# Reading a minibinder's interface with an LTXXQ motif protein

The surface this binder covers is mostly helical: nonpolar patches of leucine, phenylalanine and methionine, bordered by many lysines and arginines. It belongs to an LTXXQ motif family protein from Chitinophaga. All structures and binding outcomes here come from computation, and none has been measured.

Target sequence: MNRKTTALIITAFFLFIGSSFAQDSKKEQGAKALTDTMKTQLSLNDDQYKQVYDINLDFISKVASVKQDGDSKMAKFKKLKSIDGDRDAALKKVLTDDQFKDFQAYKQENRKEMKARFRKQ

Starting binder, 64 residues: MSEEELKALRRAILQFVDRLLAALDAIENGEPPSPPFIGIMQNIPGDEYDEYEEELEELDEEEE

Here is the predicted structure of the unmutated complex.
């Protein structure tokens, strides 16, 4: 193989990898932020951290897909609710019962706040 | 639920969707994750939609 042929193959491979890596890096930053917060809130161990990170990355990817579809906002909310329910089910398998109860308690407080907001309108 | 309360719930849901999608858009545009991003992505409300799904879909007709 001559040097020109070798250089072309390497250049094409690098361009493909670079493009894919840049897209994943943005979603990974979001997943890391979510998971770092949950680690502090729930006292995640290292194995739980890895699994929760993967769950959060999948969650962000699905939310990004909903953002780009042409549905009405109410239809998008229905999809977001389903995606959130899938995340909760996955978290339940990874978290201890006490950690999951703490996570649910945090979500319950936000539901109370949302109800108060729409009643004030 | 009264019609006024149902309309207020619908508006709150639409505002939530706007805030969530804007938070995601900021991350995709390279802004660092912030406490509002974490809070809204972690706490998607769902039970209110389930309770009033048919009524909310009827109101959604009025949008388009």
């Amino acid at each position: 193989m001559n040097r020109k042929t070798t250089a072309l193959i390497i250049t094409a491979f690098f361009l493909f990898i670079g493009s894919s890596f840049a897209q994943d890096s943005k979603k990974e930053q979001g997943a890391k932020a979510l998971t770092d917060t949950m680690k502090t809130q729930l006292s995640l161990n290292d194995d739980q951290y890895k699994q929760v990170y993967d769950i959060n990355l999948d969650f962000i990817s699905k939310v990004a897909s909903v953002k780009q579809d042409g549905d009405s906002k109410m239809a998008k909310f229905k999809k977001l609710k389903s995606i959130d329910g899938d995340r909760d089910a996955a978290l339940k398998k990874v978290l201890t019962d006490d950690q999951f109860k703490d996570f649910q308690a945090y979500k319950q407080e936000n539901r109370k706040e949302m109800k108060a907001r729409f009643r004030k309108q | 639920m009264s019609e006024e309360e149902l309309k207020a719930l619908r508006r709150a849901i639409l505002q939530f969707v706007d805030r969530l999608l804007a938070a995601l858009d900021a991350i995709e545009n390279g802004e660092p994750p912030s406490p509002p991003f974490i809070g809204i992505m972690q706490n998607i409300p769902g039970d209110e939609y389930d309770e009033y799904e048919e009524e909310l879909e009827e109101l959604d007709e009025e949008e388009e």

The binder's first helix lies against target Met74, Phe77, Leu80 and Phe118, while its short second helix meets target Leu34 and Phe59. Each variant changes the binder and is compared with the parent, the best design so far.

## 1. Asp47→Pro

Binder Asp47, in a loop, forms a salt bridge with target Arg111. Asp47→Pro produces predicted binding about equivalent to the parent's, so the parent stays. Proline makes no steady contact, suggesting that this salt bridge contributes little.

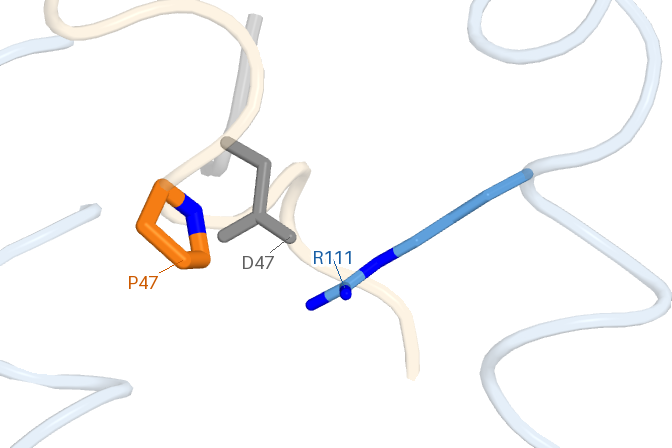
Asp47→Pro beside target Arg111, with the old side chain gray, the new one orange and target residues blue. Each close-up shows one of several predicted models, with close polar atoms joined by dashes; the discussion ignores those that don't recur across predictions.

## 2. Asn43→Ala

Binder Asn43, just past the second helix, packs against and hydrogen-bonds to target Asn110. The predicted verdict is improved binding, and this becomes the parent. Alanine keeps the packing, and binder Gln42 gains a backbone hydrogen bond with Asn110. The smaller side chain may let the backbone settle more favorably.

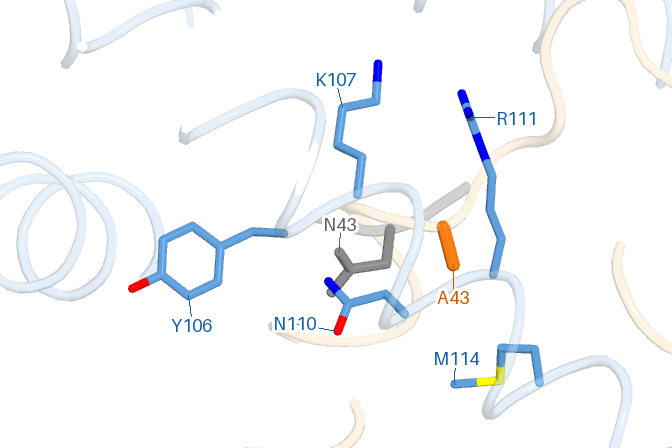
Asn43→Ala among target Lys107, Asn110 and Arg111.

## 3. Leu9→Asp + Ile44→Val + Glu54→Lys

In the parent, Leu9 and Glu54 have no steady contacts, while loop residue Ile44 packs against target Phe59, Leu80, Lys81 and Asp84. The combination is a predicted gain, and all three changes are kept.

Asp9 forms a salt bridge with target Arg119, which binder Ala8 and Arg11 now also engage. Val44 retains Leu80 and Asp84, and Lys54 makes no steady contact. The new charge pair is a plausible cause, but no change is isolated.

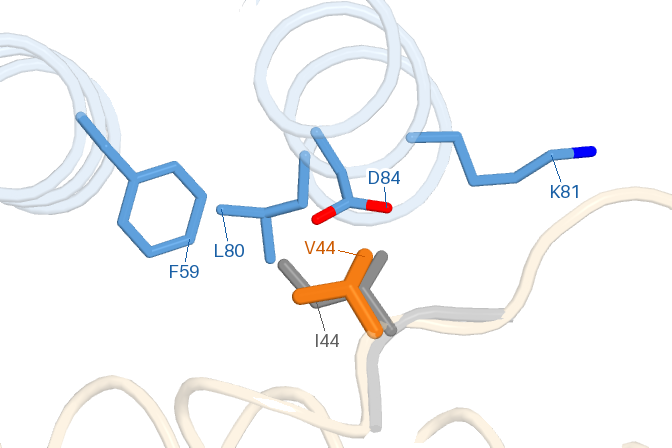
Ile44→Val near target Phe59, Leu80, Lys81 and Asp84.

## 4. Leu20→Arg

Binder Leu20, on the first helix, rests on target Val63 and Leu80. Leu20→Arg produces far looser predicted binding and is dropped. No reliable bound arrangement emerges, probably because a charged group is costly to bury among nonpolar side chains.

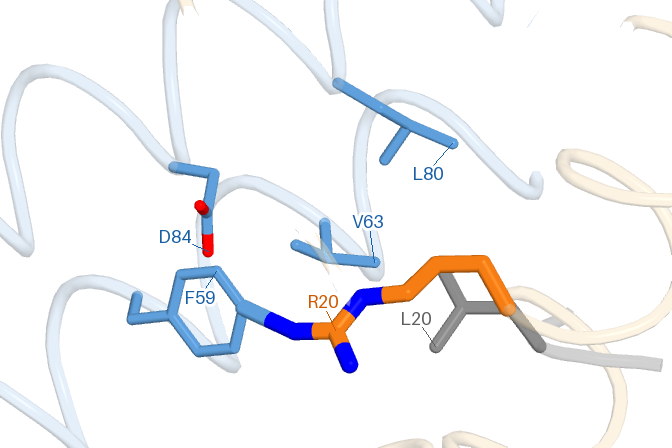
Leu20→Arg near target Phe59, Val63 and Leu80.

## 5. Gly39→Arg

Binder Gly39, in the second helix, only grazes target Asn110 and Met114. Predicted binding improves, making this the parent. Arginine packs lightly against Asn110, while binder Glu48 loses a salt bridge with target Arg111. These contacts explain little; replacing flexible glycine may steady the helix.

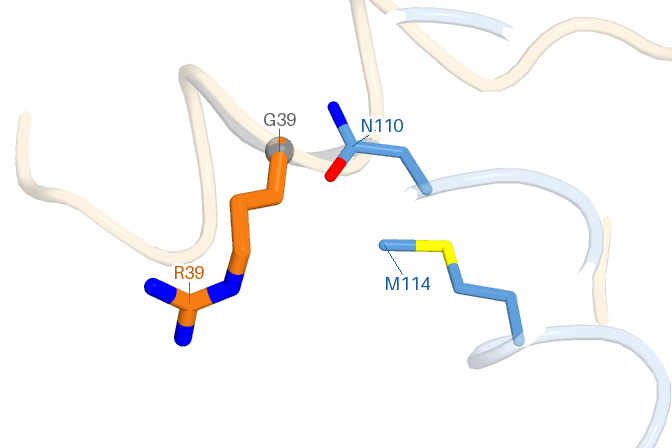
Gly39→Arg beside target Asn110 and Met114.

## 6. Ala12→Phe

Binder Ala12, on the first helix, sits against target Phe118 and Arg119. Ala12→Phe is a predicted loss and is not kept. The ring reaches target Met114, Lys115 and Phe118, but binder Ala8 and Asp9 lose Arg119. Its bulk seems to displace the end of the target's helix.

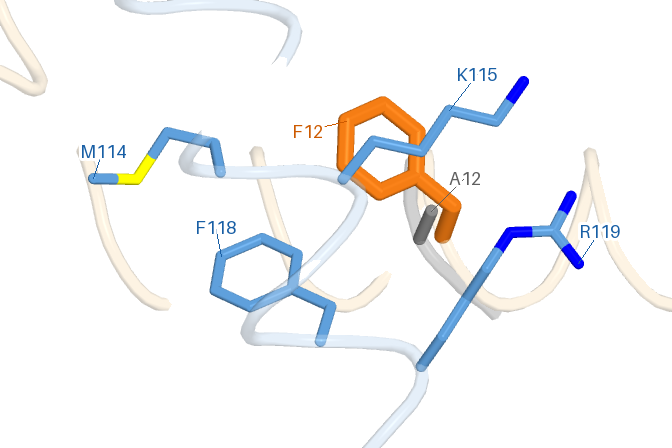
Ala12→Phe among target Met114, Lys115, Phe118 and Arg119.

## 7. Gln42→Asn

Binder Gln42, ending the second helix, hydrogen-bonds to target Gln41 and packs against target Phe103. Gln42→Asn produces tighter predicted binding and becomes the parent.

One carbon shorter, asparagine hydrogen-bonds to target Arg87 instead, packs against Phe103 and Tyr106, and makes a backbone hydrogen bond with Asn110. Binder Met41 also reaches target Ile60. The shorter amide apparently fits this partly polar site better.

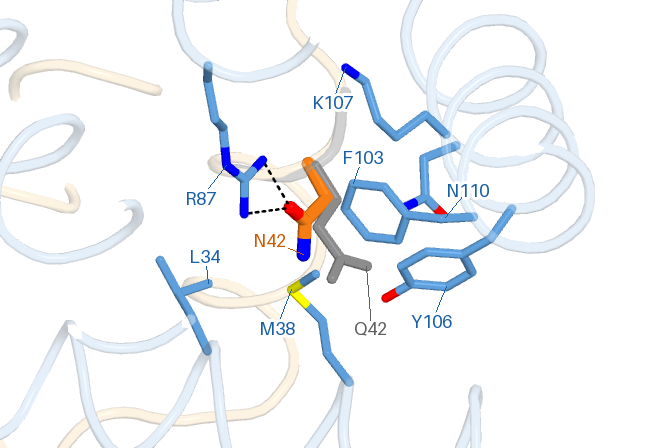
Gln42→Asn among target Arg87, Phe103, Tyr106 and Asn110.

## 8. Glu3→Lys + Ala12→Phe + Leu14→Lys

On the binder's first helix, Glu3 has no steady partner, Ala12 touches target Phe118 and Arg119, and Leu14 touches target Lys73 and Met74. The predicted verdict is worsened binding, so the parent stays. Lys3 remains free, Phe12 again gives up Arg119, and Lys14 loses Met74. Either loss could contribute.

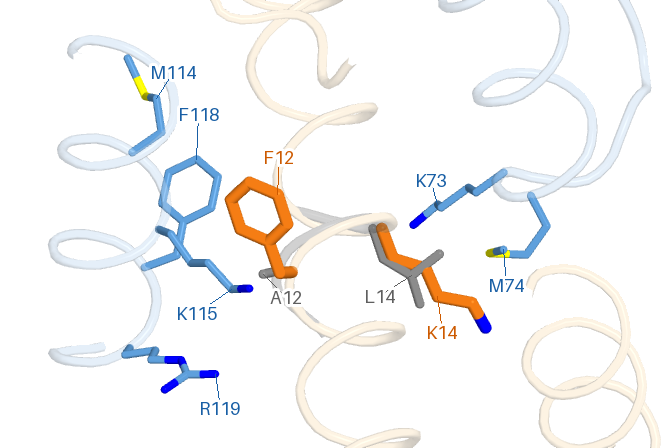
Ala12→Phe and Leu14→Lys with target Lys73, Met74, Phe118 and Arg119.

## 9. Leu14→Lys

Here binder Leu14, which packs against target Lys73 and Met74, changes alone. The result is a predicted loss, and leucine stays. Lysine touches only Lys73, placing like charges together. Losing the nonpolar contact with Met74 is a likely cost.

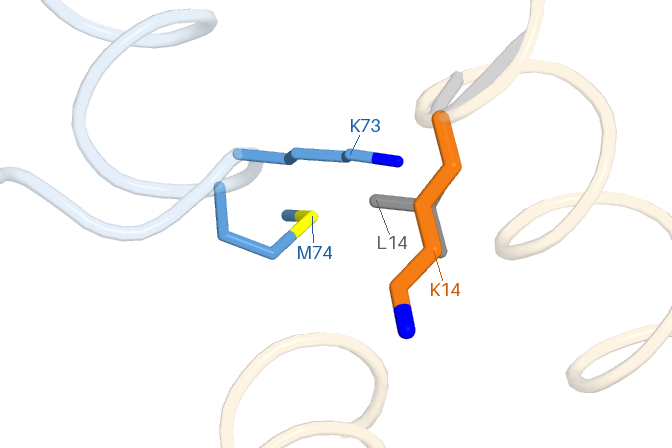
Leu14→Lys beside target Lys73 and Met74.

## 10. Leu14→Tyr + Arg19→Leu + Asn42→Glu

Binder Leu14 touches target Lys73 and Met74, and binder Arg19 touches target Phe118. Binder Asn42 hydrogen-bonds to target Arg87 and packs against Phe103 and Tyr106. The combination produces far looser predicted binding and is dropped.

Leu19 keeps Phe118, but Tyr14 loses Met74. Glu42, like the similarly long glutamine, bonds to target Gln41 and misses Arg87 and Tyr106. Both losses echo earlier variants, though their shares are unknown.

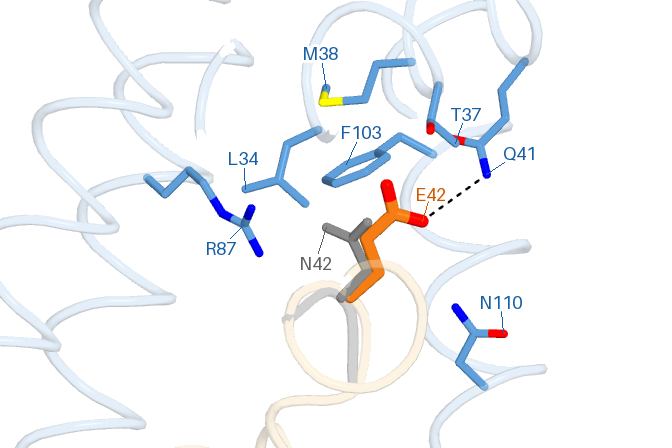
Asn42→Glu among target Gln41, Arg87, Phe103 and Asn110.

## 11. Ala12→Phe

Binder Ala12, against target Phe118 and Arg119, now changes alone in the parent carrying Asn42. Predicted binding worsens, and alanine stays. The ring again reaches target Met114 and Lys115, while binder Ala8 and Arg11 lose Arg119. Extra contact at one position apparently cannot repay the disturbance to its neighbors.

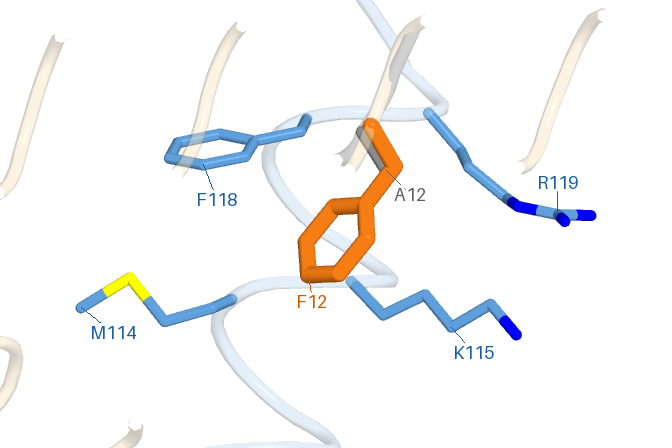
Ala12→Phe with target Met114, Lys115, Phe118 and Arg119.

## 12. Glu28→Gly + Gly46→Trp + Tyr49→Phe

Binder Glu28 forms salt bridges with target Lys27 and Lys67. In the binder's loop, Gly46 brushes target Lys81 and Arg111, and Tyr49 packs against target Phe77 and Lys115. The trio is a large predicted loss and is discarded.

Gly28 loses both salt bridges, Trp46 lodges against target Phe77, Leu80, Lys81 and Asp84, and Phe49 trades Lys115 for Met114. The binder shifts position, perhaps to accommodate tryptophan, but the effects cannot be separated.

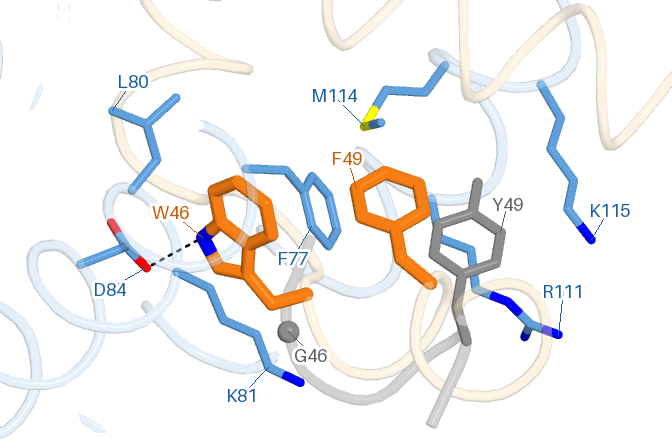
Gly46→Trp and Tyr49→Phe near target Phe77, Leu80, Lys81, Asp84 and Met114.

## 13. Arg10→Leu

Binder Arg10, on the first helix, scarcely reaches target Met74. Arg10→Leu produces looser predicted binding and is not kept. Leucine finds no steady partner, and binder Arg11 and Ala12 lose target Arg119. The effect seems indirect, and the contacts do not show its cause.

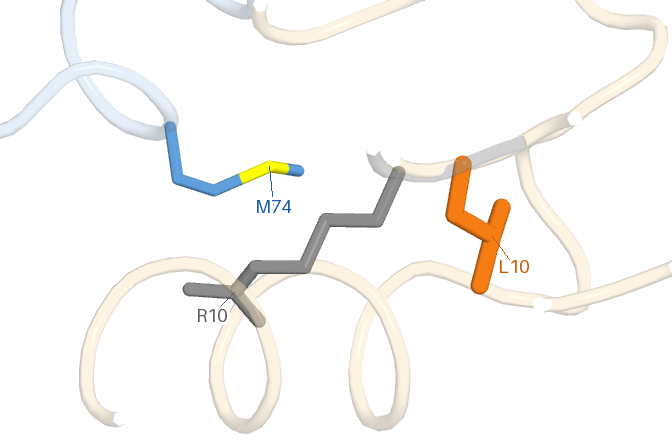
Arg10→Leu near target Met74.

## 14. Ala8→Trp + Ala12→Lys + Ala43→Ser

Binder Ala8 touches target Arg119, Ala12 touches target Phe118 and Arg119, and Ala43 touches target Asn110. The predicted verdict is much worse binding, so the parent stays.

Trp8 and Lys12 both meet target Lys115, Ser43 adds target Met114, and binder Asp9 loses its salt bridge. Crowding and extra positive charge beside the target's basic helix are plausible causes, though neither is isolated.

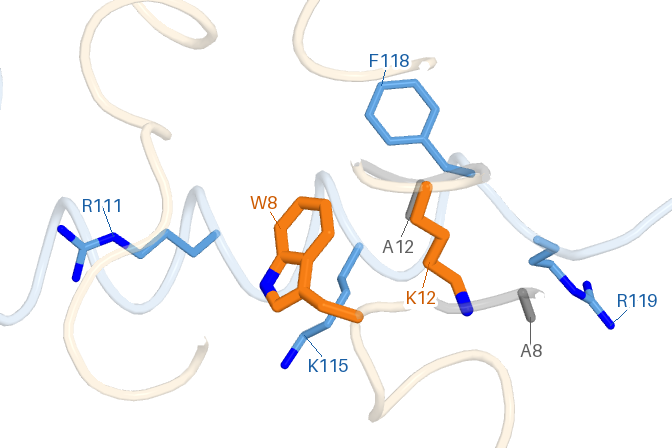
Ala8→Trp and Ala12→Lys near target Lys115, Phe118 and Arg119.

## 15. Asp9→Gln + Ile13→Thr + Arg39→Ala

Binder Asp9 pairs with target Arg119, Ile13 packs against target Met74 and Phe77, and Arg39 now only skims the target around Asn110. Together the changes are a large predicted loss and are dropped.

Neutral Gln9 cannot form the salt bridge, Thr13 keeps its partners but offers them less nonpolar surface, and Ala39 makes little contact. Any of the three may contribute.

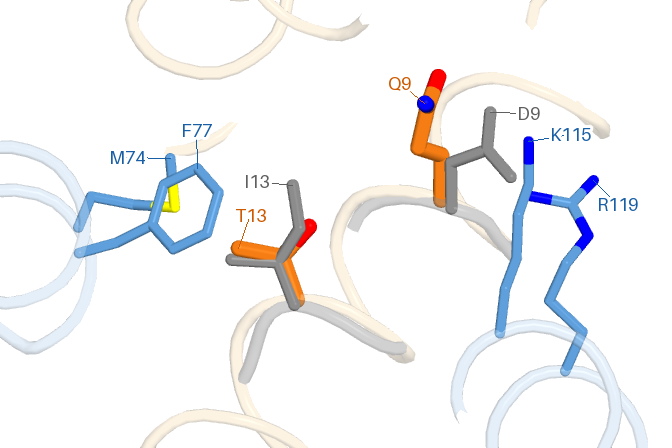
Asp9→Gln and Ile13→Thr with target Met74, Phe77, Lys115 and Arg119.

## 16. Gly30→Trp + Ile38→Gln + Glu48→Trp

Binder loop residues Gly30 and Glu48 graze target Lys26 and Arg111, respectively, while binder Ile38 packs against target Ala33, Leu34 and Thr37. The combination produces far looser predicted binding and is discarded. The complex cannot be modelled with confidence. A polar amide may suit Ile38's largely nonpolar site poorly, but either tryptophan could also interfere.

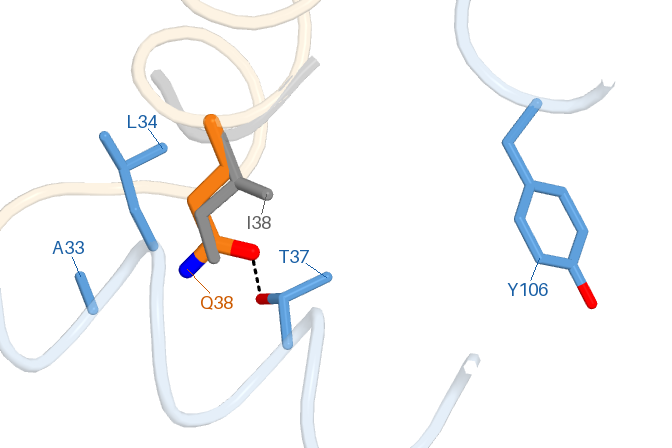
Ile38→Gln near target Ala33, Leu34 and Thr37.

## 17. Arg11→Gln

Binder Arg11 hydrogen-bonds to the backbone of target Arg119 and packs against target Gln121. Predicted binding worsens, and arginine stays. Glutamine keeps the packing but loses the hydrogen bond, probably because it is too short to reach.

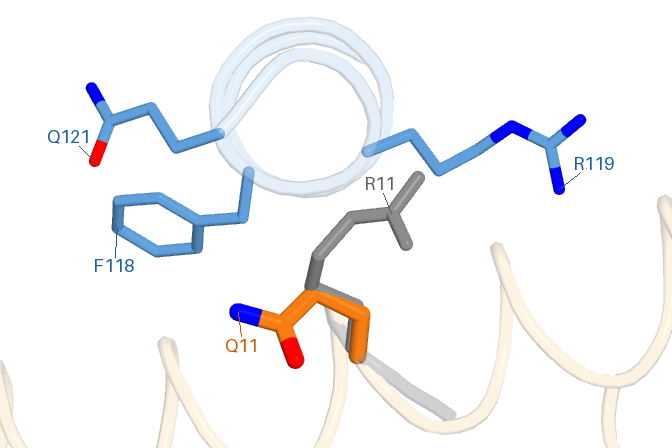
Arg11→Gln near target Phe118, Arg119 and Gln121.

## 18. Asp9→Gln + Arg10→Gln + Leu24→His

Binder Asp9 pairs with target Arg119, Arg10 grazes target Met74, and Leu24 packs against target Val63 and Ala64. This set is a large predicted loss, leaving the parent unchanged.

His24 keeps that packing and adds hydrogen bonds to target Lys67 and the backbone of Ile60. Gln9 loses the salt bridge, Gln10 has no steady partner, and binder Ala8 and Arg11 lose Arg119. Weakened contact there may outweigh the new bonds, although histidine could carry its own cost.

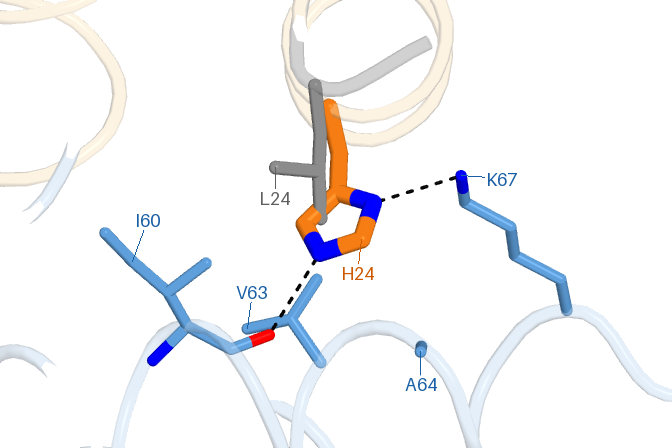
Leu24→His among target Ile60, Val63, Ala64 and Lys67.

## The resulting design

The best design is variant 7, carrying Leu9→Asp + Gly39→Arg + Gln42→Asn + Asn43→Ala + Ile44→Val + Glu54→Lys. It is predicted to bind far better than the start, with a confidently modelled interface.

Final sequence: MSEEELKADRRAILQFVDRLLAALDAIENGEPPSPPFIRIMNAVPGDEYDEYEKELEELDEEEE

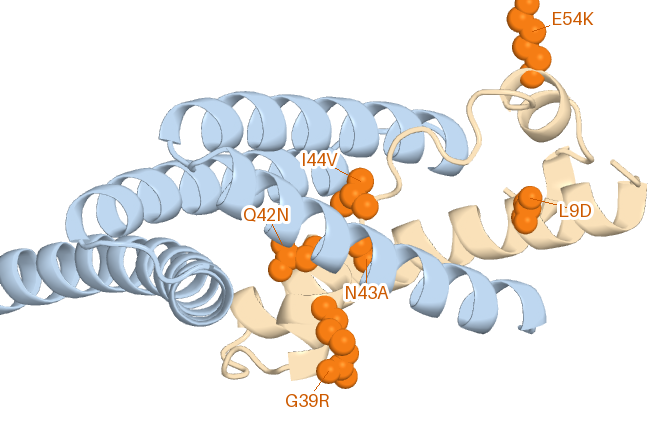
The final complex, with the target pale blue, the binder pale orange and side chains that differ from the start as orange spheres.

## What this target wants from a binder

The predictions favor a nonpolar face on the binder's first helix, especially Leu20 against target Val63 and Leu80, and Leu14 against target Met74. Binder Ile13, Leu24 and Ile38 also cover nonpolar patches, though they were changed only in combinations.

Near target Phe118 and Arg119, the predictions favor a small binder residue at 12 and arginines at 10 and 11, with Arg11 reaching the target's backbone. Ala8 and acidic Asp9 appear to help, on less direct evidence. Around the second helix, they favor arginine over glycine at 39, a short amide at 42 for target Arg87, and alanine over asparagine at 43.

Acidic binder residues 18, 25, 28, 50, 53 and 57 pair with the bordering lysines, but none was tested alone, and Asp47 shows that a salt bridge can be dispensable. The predictions argue against positive charge at 14 or 20, bulk at 12, and added contacts that come at the expense of the hold on target Arg119.